Engineer: The target is a bacterial polymerase nucleotidyl transferase domain-containing protein.

Target sequence: MKPSEALIANRVAIRRIVELHRAGNARIFGSVLRGEDTDASDLDILVDPTPQTTLFDIGAIRHELSKLLGVPVDVLTPNALPDTFRAAILDQAQAI

Starting minibinder: QKYSEEEVKEILEDALDYFARKGFPAVREALDVLERDGDLERAVRILIRIIEELEEEGEEEELTEILRALLEEVEERFPDAFYFRRQ

Predicted structure:
């Protein structure tokens, strides 16, 4: 299954998992945003942490979304984005 | 939330991978042990050693706090990995 198909089928569940782990504003970027994803692609998800968000929360979001969606998921925060591309990704990322 | 030992290992792997990519490669040793050996207790021991070394240097207070918070979450969910600290 392509990540784009898994996303479309599960938008509400994705947002809920992110919120249960103390983060918010779940967005997509990368190949799924561009309509270029394949069966080999990851689902790239961007989340905004709160002051209470821990590294465990970030790991748990990735783990639970991968399990829910049955595709590899990468979860990043704005500060984890590559410096060169951060502004462009933040400008283009699309809300789930 | 209740996680199995295997799930705690996977969550910790994901957290450490994220952290190493933020430019804190010191955690790579612990990540490697999890990825290669699946040895949660040894990974925890390595992370505790890293925290102690950072505290001795008096640098990287934010990193130290982040790692402590991570280990507290792991201990809360899987205290058996921390048994080596009790006699």

Analyst: Every structure and outcome here is a computer prediction, with no lab measurement behind it.

Engineer: What does E7S/E73I do to the binder?

Analyst: It ranks far worse than the starting design. Glu7 forms a salt bridge with the target's Lys67 and rests against His63, while Glu73 pairs with the target's Arg22 and touches Thr54 and Phe56. The mutant has no reliable placement on the target. Losing both charge pairs may be why, but their effects can't be separated.

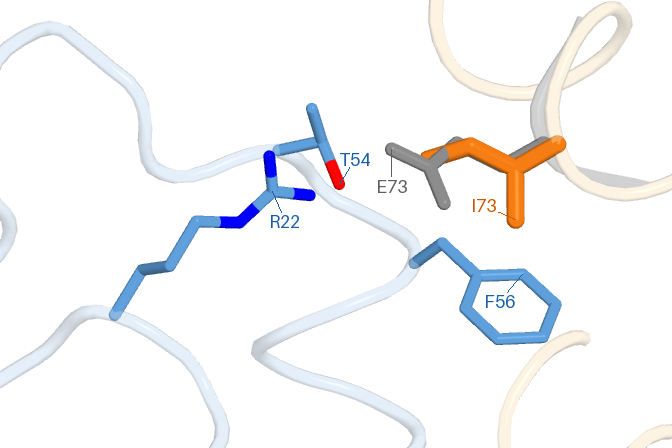
E73I near Arg22, Thr54 and Phe56, with the mutant overlaid on the earlier pose, the old side chain gray, the new one orange and target residues blue. Dashes in these pictures mark polar contacts in a single prediction; the description keeps to bonds found in a majority of the models.

Engineer: What about I11W/R21Y?

Analyst: That ranks far worse too, again without a trustworthy pose. Ile11, on the binder's first helix, sits against the target's Phe56, Gly59, Ala60 and His63, where tryptophan may be too bulky. Tyrosine also lacks the charge with which Arg21 pairs with the target's Asp74. Either edit could be responsible.

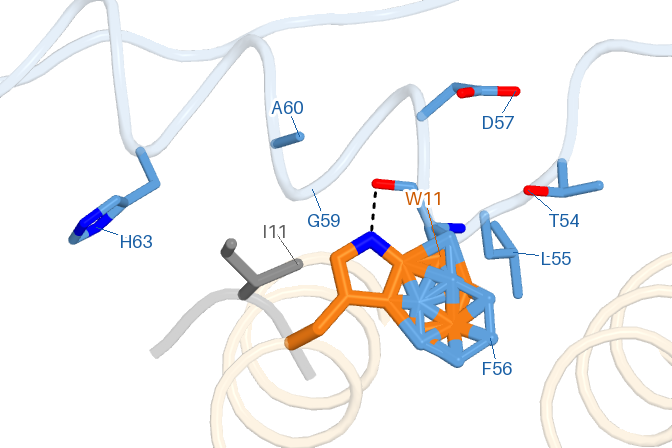
I11W beside the target's Phe56, Gly59, Ala60 and His63.

Engineer: How does A15S/A69R fare?

Analyst: This mutant ranks better and becomes the parent sequence. Ser15 keeps alanine's contact with the target's Leu55 and adds a hydrogen bond to its backbone. On the fourth helix, Ala69 only grazes the target's Thr54, whereas Arg69 lies against it and hydrogen-bonds to the Gln52 backbone. These additions seem to outweigh placing a positive charge near the target's Arg22.

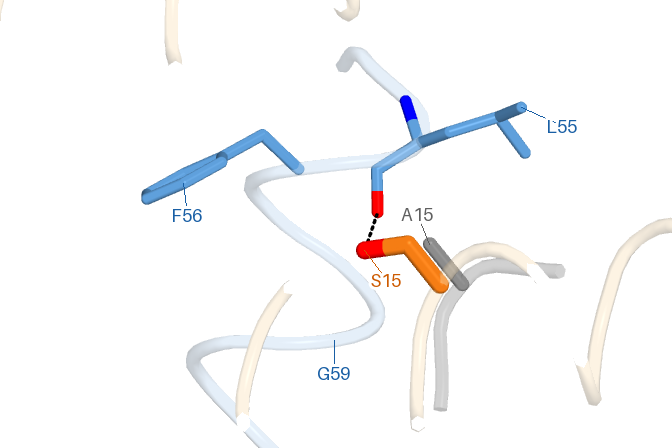
A15S with the target's Leu55, Phe56 and Gly59.

Engineer: And I11W alone?

Analyst: It ranks far worse than the parent sequence. Isoleucine's fit against the target's Phe56, Gly59, Ala60 and His63 gives way to no dependable pose, so tryptophan is enough to do the damage. Glycine and alanine let a neighboring helix approach closely, probably leaving no room for a large ring.

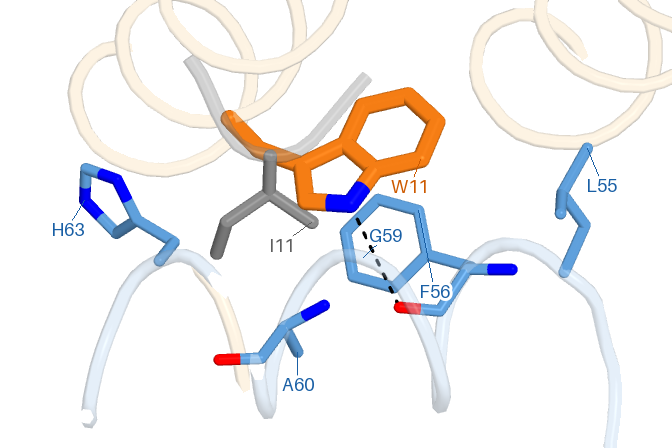
I11W amid the target's Leu55, Phe56, Gly59, Ala60 and His63.

Engineer: What happens with S15L?

Analyst: The result ranks far worse. Leu15 touches the target's Gly59, giving up serine's packing and hydrogen bond with Leu55. Elsewhere, the binder's Tyr3 loses its hydrogen bond to the target's Glu64, and the binder's Asp17 its salt bridge to Arg62. That suggests the larger side chain pushes the helix out of position.

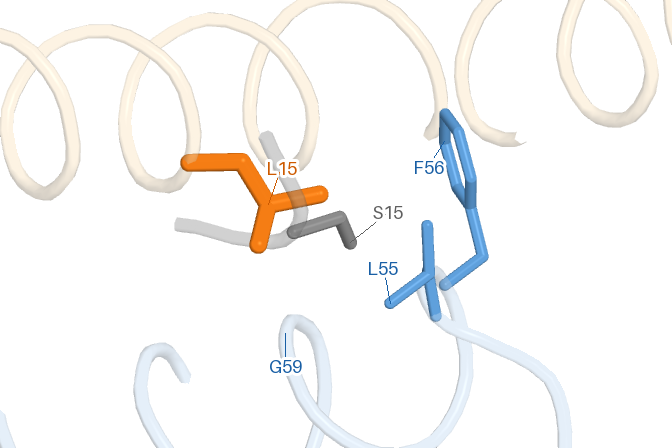
S15L next to the target's Leu55, Phe56 and Gly59.

Engineer: Where does K22L land?

Analyst: It ranks better, so Leu22 joins the parent sequence. On the first helix, Lys22 touches the target's Ala80 without forming a salt bridge. Leucine covers both Ala80 and Asn79, and a nonpolar side chain plausibly suits that spot better than an unpaired charge.

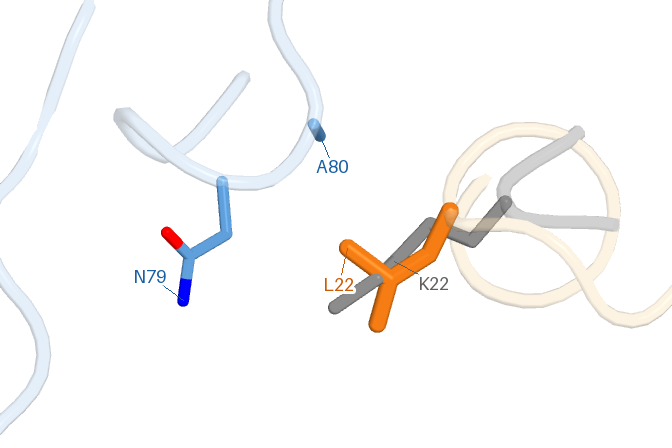
K22L by the target's Asn79 and Ala80.

Engineer: What comes of D14F/D17E/R77H?

Analyst: The mutant ranks better, and all three edits carry forward. Asp14 and Asp17 both lose salt bridges to the target's Arg62. Phe14, however, keeps contact with the target's Gly59 and Arg62 and extends to Ile58 and Val75. Glu17 makes no lasting contact, and His77 leans on the target's Phe56 as arginine does. The wider hydrophobic packing is a plausible explanation, though no edit is isolated.

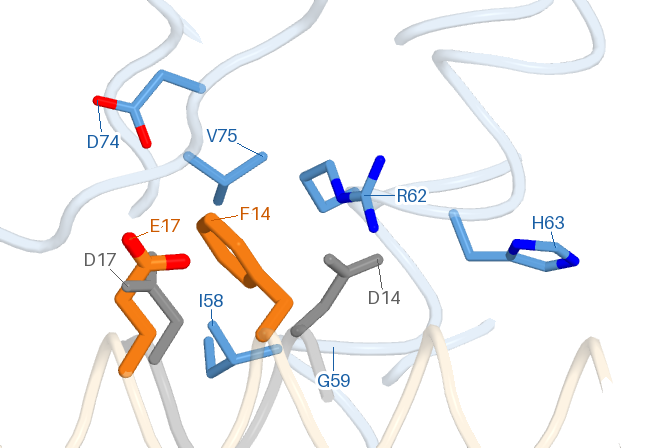
D14F/D17E facing the target's Ile58, Gly59, Arg62 and Val75.

Engineer: How about Y18V/F19A/D37T/E57A?

Analyst: This combination ranks better and is the new parent sequence. Tyr18 spans the target's Leu55, Ile58, Thr77 and Ala80 and hydrogen-bonds to Thr77, while Val18 keeps only Leu55. Ala19 hardly reaches that leucine, which Phe19 presses against. Binder positions 37 and 57 stay off the interface. The binder's Arg69 picks up backbone hydrogen bonds at the target's Pro51 and Gln52, so trimming the rings may let the binder settle differently, but the contacts don't fully explain the gain.

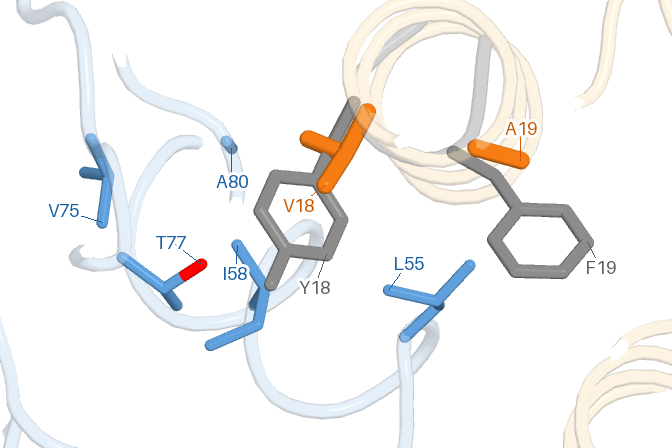
Y18V/F19A near the target's Leu55, Ile58, Thr77 and Ala80.

Engineer: What is the effect of Y3F/I11M/S15A/R21Q?

Analyst: Together they rank far worse. Phe3 keeps the target's Phe56 but loses His63 and tyrosine's hydrogen bond to Glu64. Met11 touches the same residues as isoleucine, and Ala15 drops the hydrogen bond to the target's Leu55. Gln21 loses the salt bridge to the target's Asp74 and only brushes Leu76 and Ala80. The missing polar links may matter, but no one edit can be blamed.

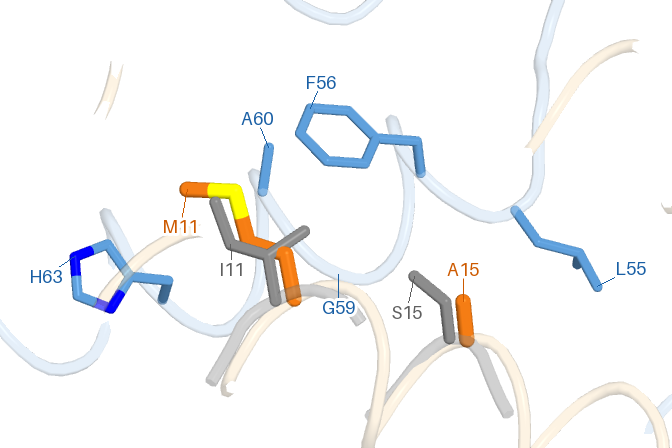
I11M/S15A against the target's Leu55, Phe56, Gly59, Ala60 and His63.

Engineer: And F14N/E17I/R69E?

Analyst: That mutant ranks worse. Asn14 hydrogen-bonds to the target's Arg62 and Gly59 backbone but abandons phenylalanine's packing on Ile58 and Val75. Ile17 scarcely meets the target's Arg62. Glu69 still touches the target's Thr54, yet cannot donate arginine's hydrogen bonds to the Pro51 and Gln52 backbone. The new bonds apparently don't repay these losses.

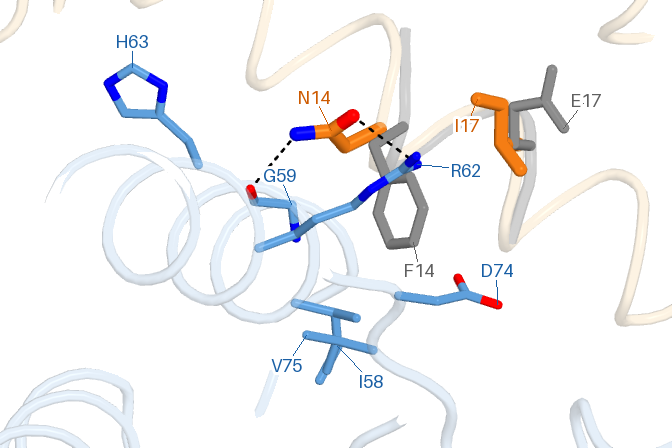
F14N/E17I opposite the target's Ile58, Gly59, Arg62 and Val75.

Engineer: What does E7Y give?

Analyst: A mutant that ranks far worse. Glu7 has a salt bridge to the target's Lys67 and a hydrogen bond to His63. Tyr7 loses both, though it still lies against His63. It hydrogen-bonds to the target's Glu64, while the binder's Tyr3 loses its own bond there. Since serine here also belongs to a much poorer mutant, the negative charge looks important.

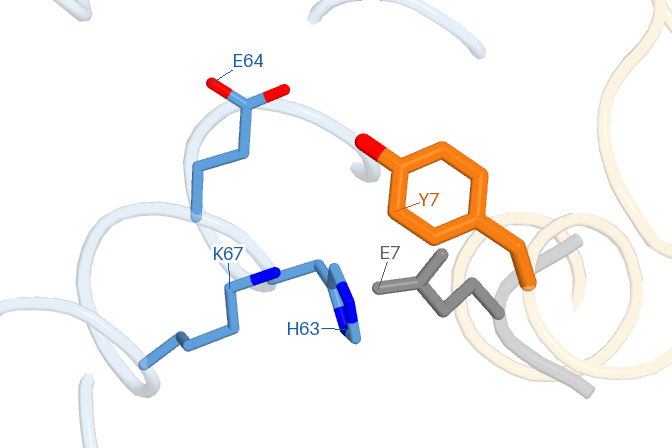
E7Y with the target's His63, Glu64 and Lys67.

Engineer: How does R45K/I66A compare?

Analyst: It ranks about the same, and the parent sequence stays. Position 45, on the binder's third helix, has no stable target contact with either side chain. Ala66 still meets the target's Leu55, and the binder's Ala19 now does too, perhaps making up for the missing bulk.

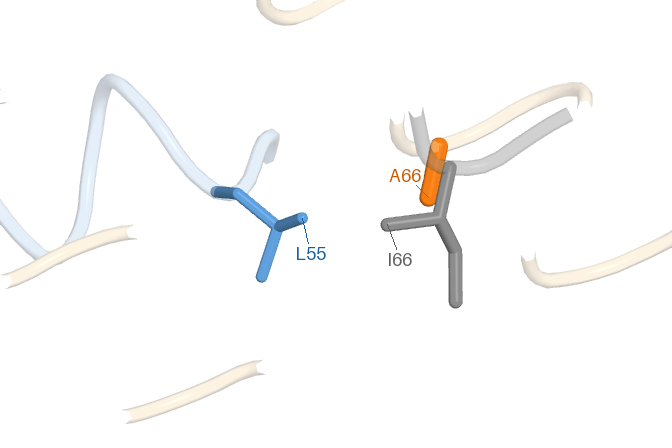
I66A beside the target's Leu55.

Engineer: What about V18A/I51V?

Analyst: The ranking is essentially unchanged, so neither is kept. Ala18 only skims the target's Leu55 and Ile58, where valine packs on Leu55, and binder position 51 remains out of contact. The binder's Phe14 trades the target's Ile58 and Val75 for His63, and its Glu17 gains a salt bridge to Arg62. These shifts may cancel out.

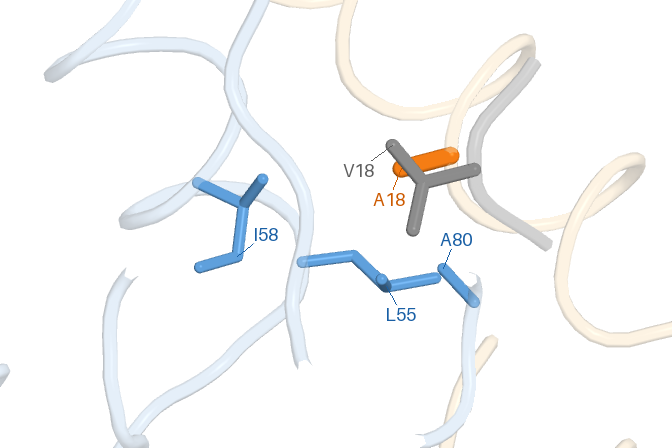
V18A near the target's Leu55, Ile58 and Ala80.

Engineer: Where does I11V/A19V come out?

Analyst: It ranks worse. Val11 has the same target neighbors as isoleucine, and Val19 gains packing on the target's Leu55, but the binder's Leu70 loses that contact. The binder's Tyr3 also moves from the target's His63 to Ala60. Valine might underfill position 11 or crowd position 19, and the contacts don't settle which.

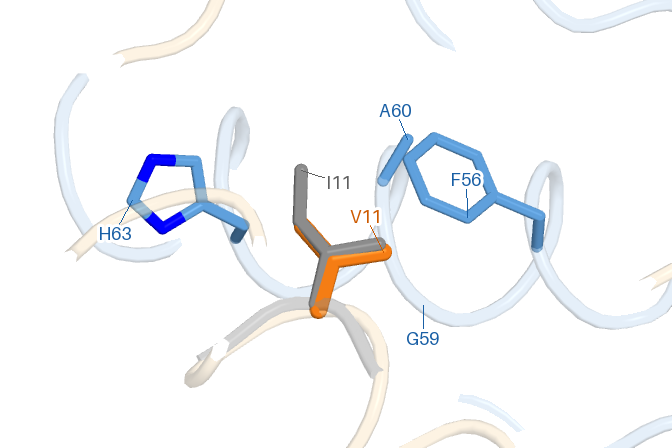
I11V against the target's Phe56, Gly59, Ala60 and His63.

Engineer: What happens with E10D/A19Q/L70V?

Analyst: This one ranks far worse. Asp10 keeps the hydrogen bond to the target's His63 and adds a salt bridge to Arg62. Gln19 puts a polar group against the target's hydrophobic Leu55, while Val70 keeps Leu55 but loses leucine's reach to Phe56. Poorer cover of that nonpolar patch could outweigh the extra charge pair.

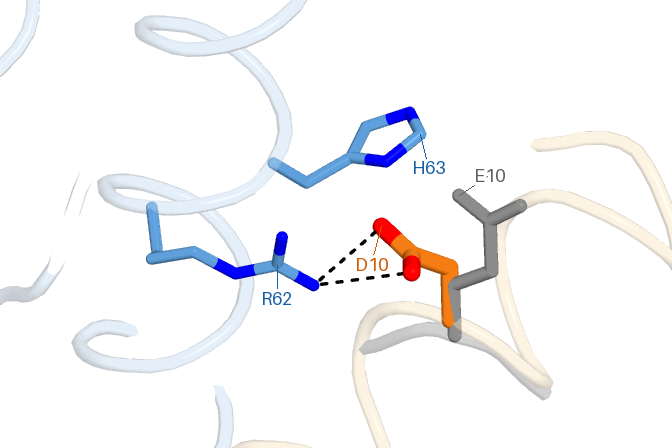
E10D beside the target's Arg62 and His63.

Engineer: And I66A by itself?

Analyst: It ranks level with the parent sequence and isn't carried forward. Alanine retains contact with the target's Leu55, and the binder's Ala19 again closes in. Isoleucine's bulk appears dispensable at this spot on the fourth helix.

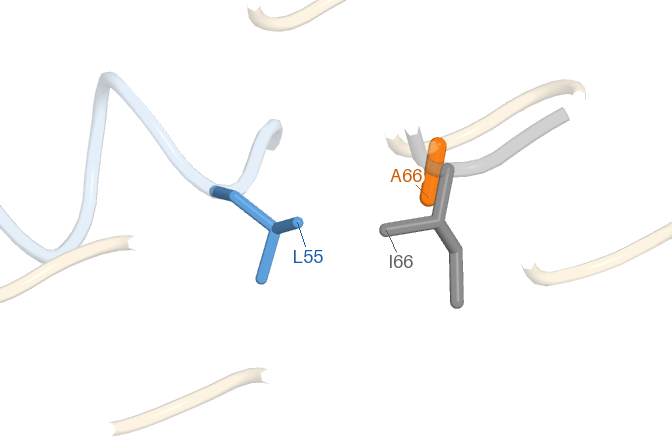
I66A alone, next to the target's Leu55.

Engineer: What does S15A do alone?

Analyst: It ranks about the same, so serine stays. Alanine loses the hydrogen bond to the target's Leu55 backbone but keeps the packing. Given the result with leucine, small size seems to matter more than the hydroxyl. This also hints that A69R drives the gain in A15S/A69R, and that the other edits account for the drop in Y3F/I11M/S15A/R21Q.

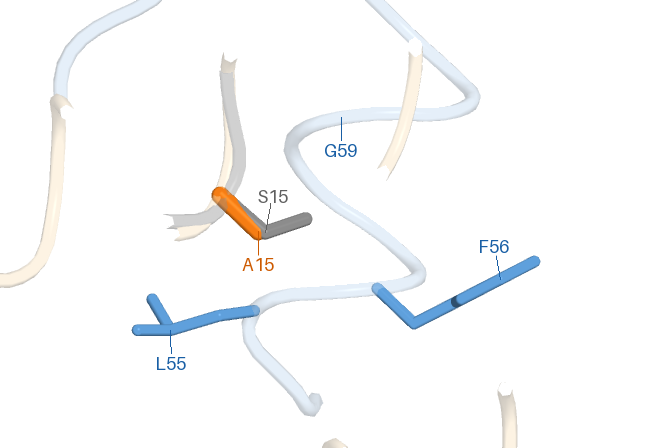
S15A by the target's Leu55, Phe56 and Gly59.

Engineer: How about V27A?

Analyst: The mutant ranks no better or worse, and the parent sequence stands. Neither valine nor alanine at this site on the binder's second helix holds a contact with the target, which fits the lack of effect.

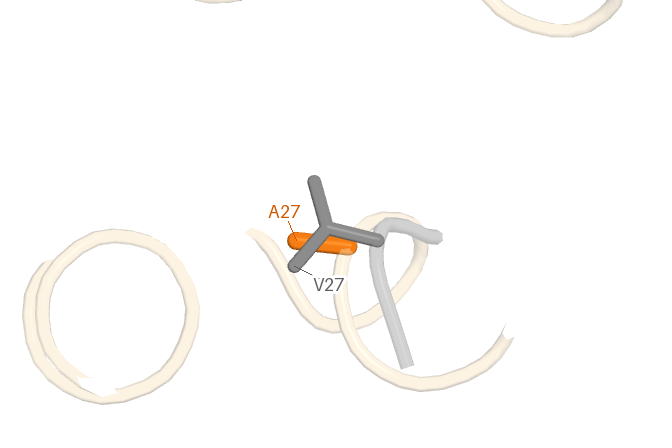
V27A, with no target residue near enough to draw.

Engineer: What comes of K2Q/S15Q/E73T?

Analyst: It ranks far worse. Binder position 2 stays off the interface. Gln15 keeps serine's contacts with the target's Leu55 but also meets Gly59, while the binder's Phe14 loses Gly59 and Ile58. Thr73 stays on the target's Phe56 and hydrogen-bonds to Thr54, but loses the salt bridge to Arg22. Crowding at 15 and the missing charge at 73 both echo earlier mutants, and either could be responsible.

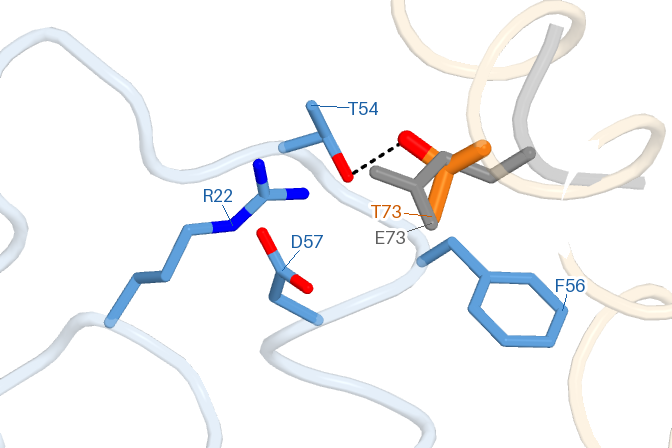
E73T among the target's Arg22, Thr54, Phe56 and Asp57.

Engineer: Which design is best overall?

Analyst: The one carrying D14F/A15S/D17E/Y18V/F19A/K22L/D37T/E57A/A69R/R77H. It ranks far better than the start, and its predicted interface is confident.

Final sequence: QKYSEEEVKEILEFSLEVAARLGFPAVREALDVLERTGDLERAVRILIRIIEELEEAGEEEELTEILRRLLEEVEEHFPDAFYFRRQ

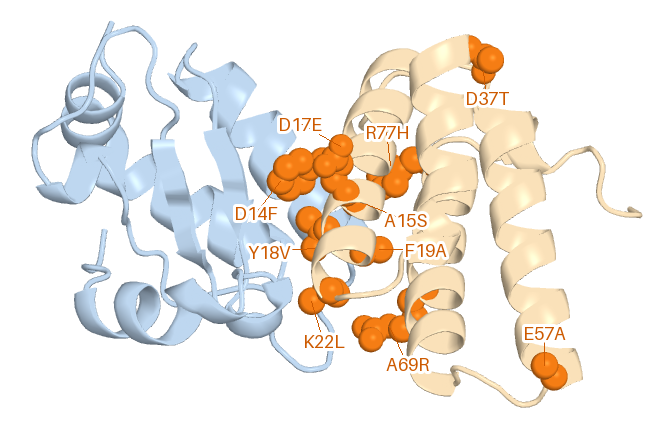
The final complex, with the target pale blue, the binder pale orange and side chains that differ from the start as orange spheres.

Engineer: What does this target want from a binder?

Analyst: The predictions favor close, mostly nonpolar packing on the target's Leu55, Phe56 and the helix face around Gly59. On the binder, that means isoleucine at 11, serine or alanine at 15, and Leu70, Val74 and His77 around the target's Phe56. Phe14 reaching the target's Ile58 and Val75 comes with a gain, as does Leu22 against its Asn79 and Ala80. Small side chains suffice at binder positions 18, 19 and 66.

Around that core, the favored designs pair binder Glu7 with target Lys67, Glu73 with Arg22, and Arg21 with Asp74. The binder's Tyr3 hydrogen-bonds to the target's Glu64, and its Arg69 to the backbone at Pro51 and Gln52. Most of these links are changed only in combination, so their individual worth is uncertain.

The clearest things to avoid are tryptophan at binder position 11, leucine-sized bulk at 15, and tyrosine replacing Glu7. Extra polar bonds to the target's Arg62 aren't predicted to rescue mutants that also give up hydrophobic packing.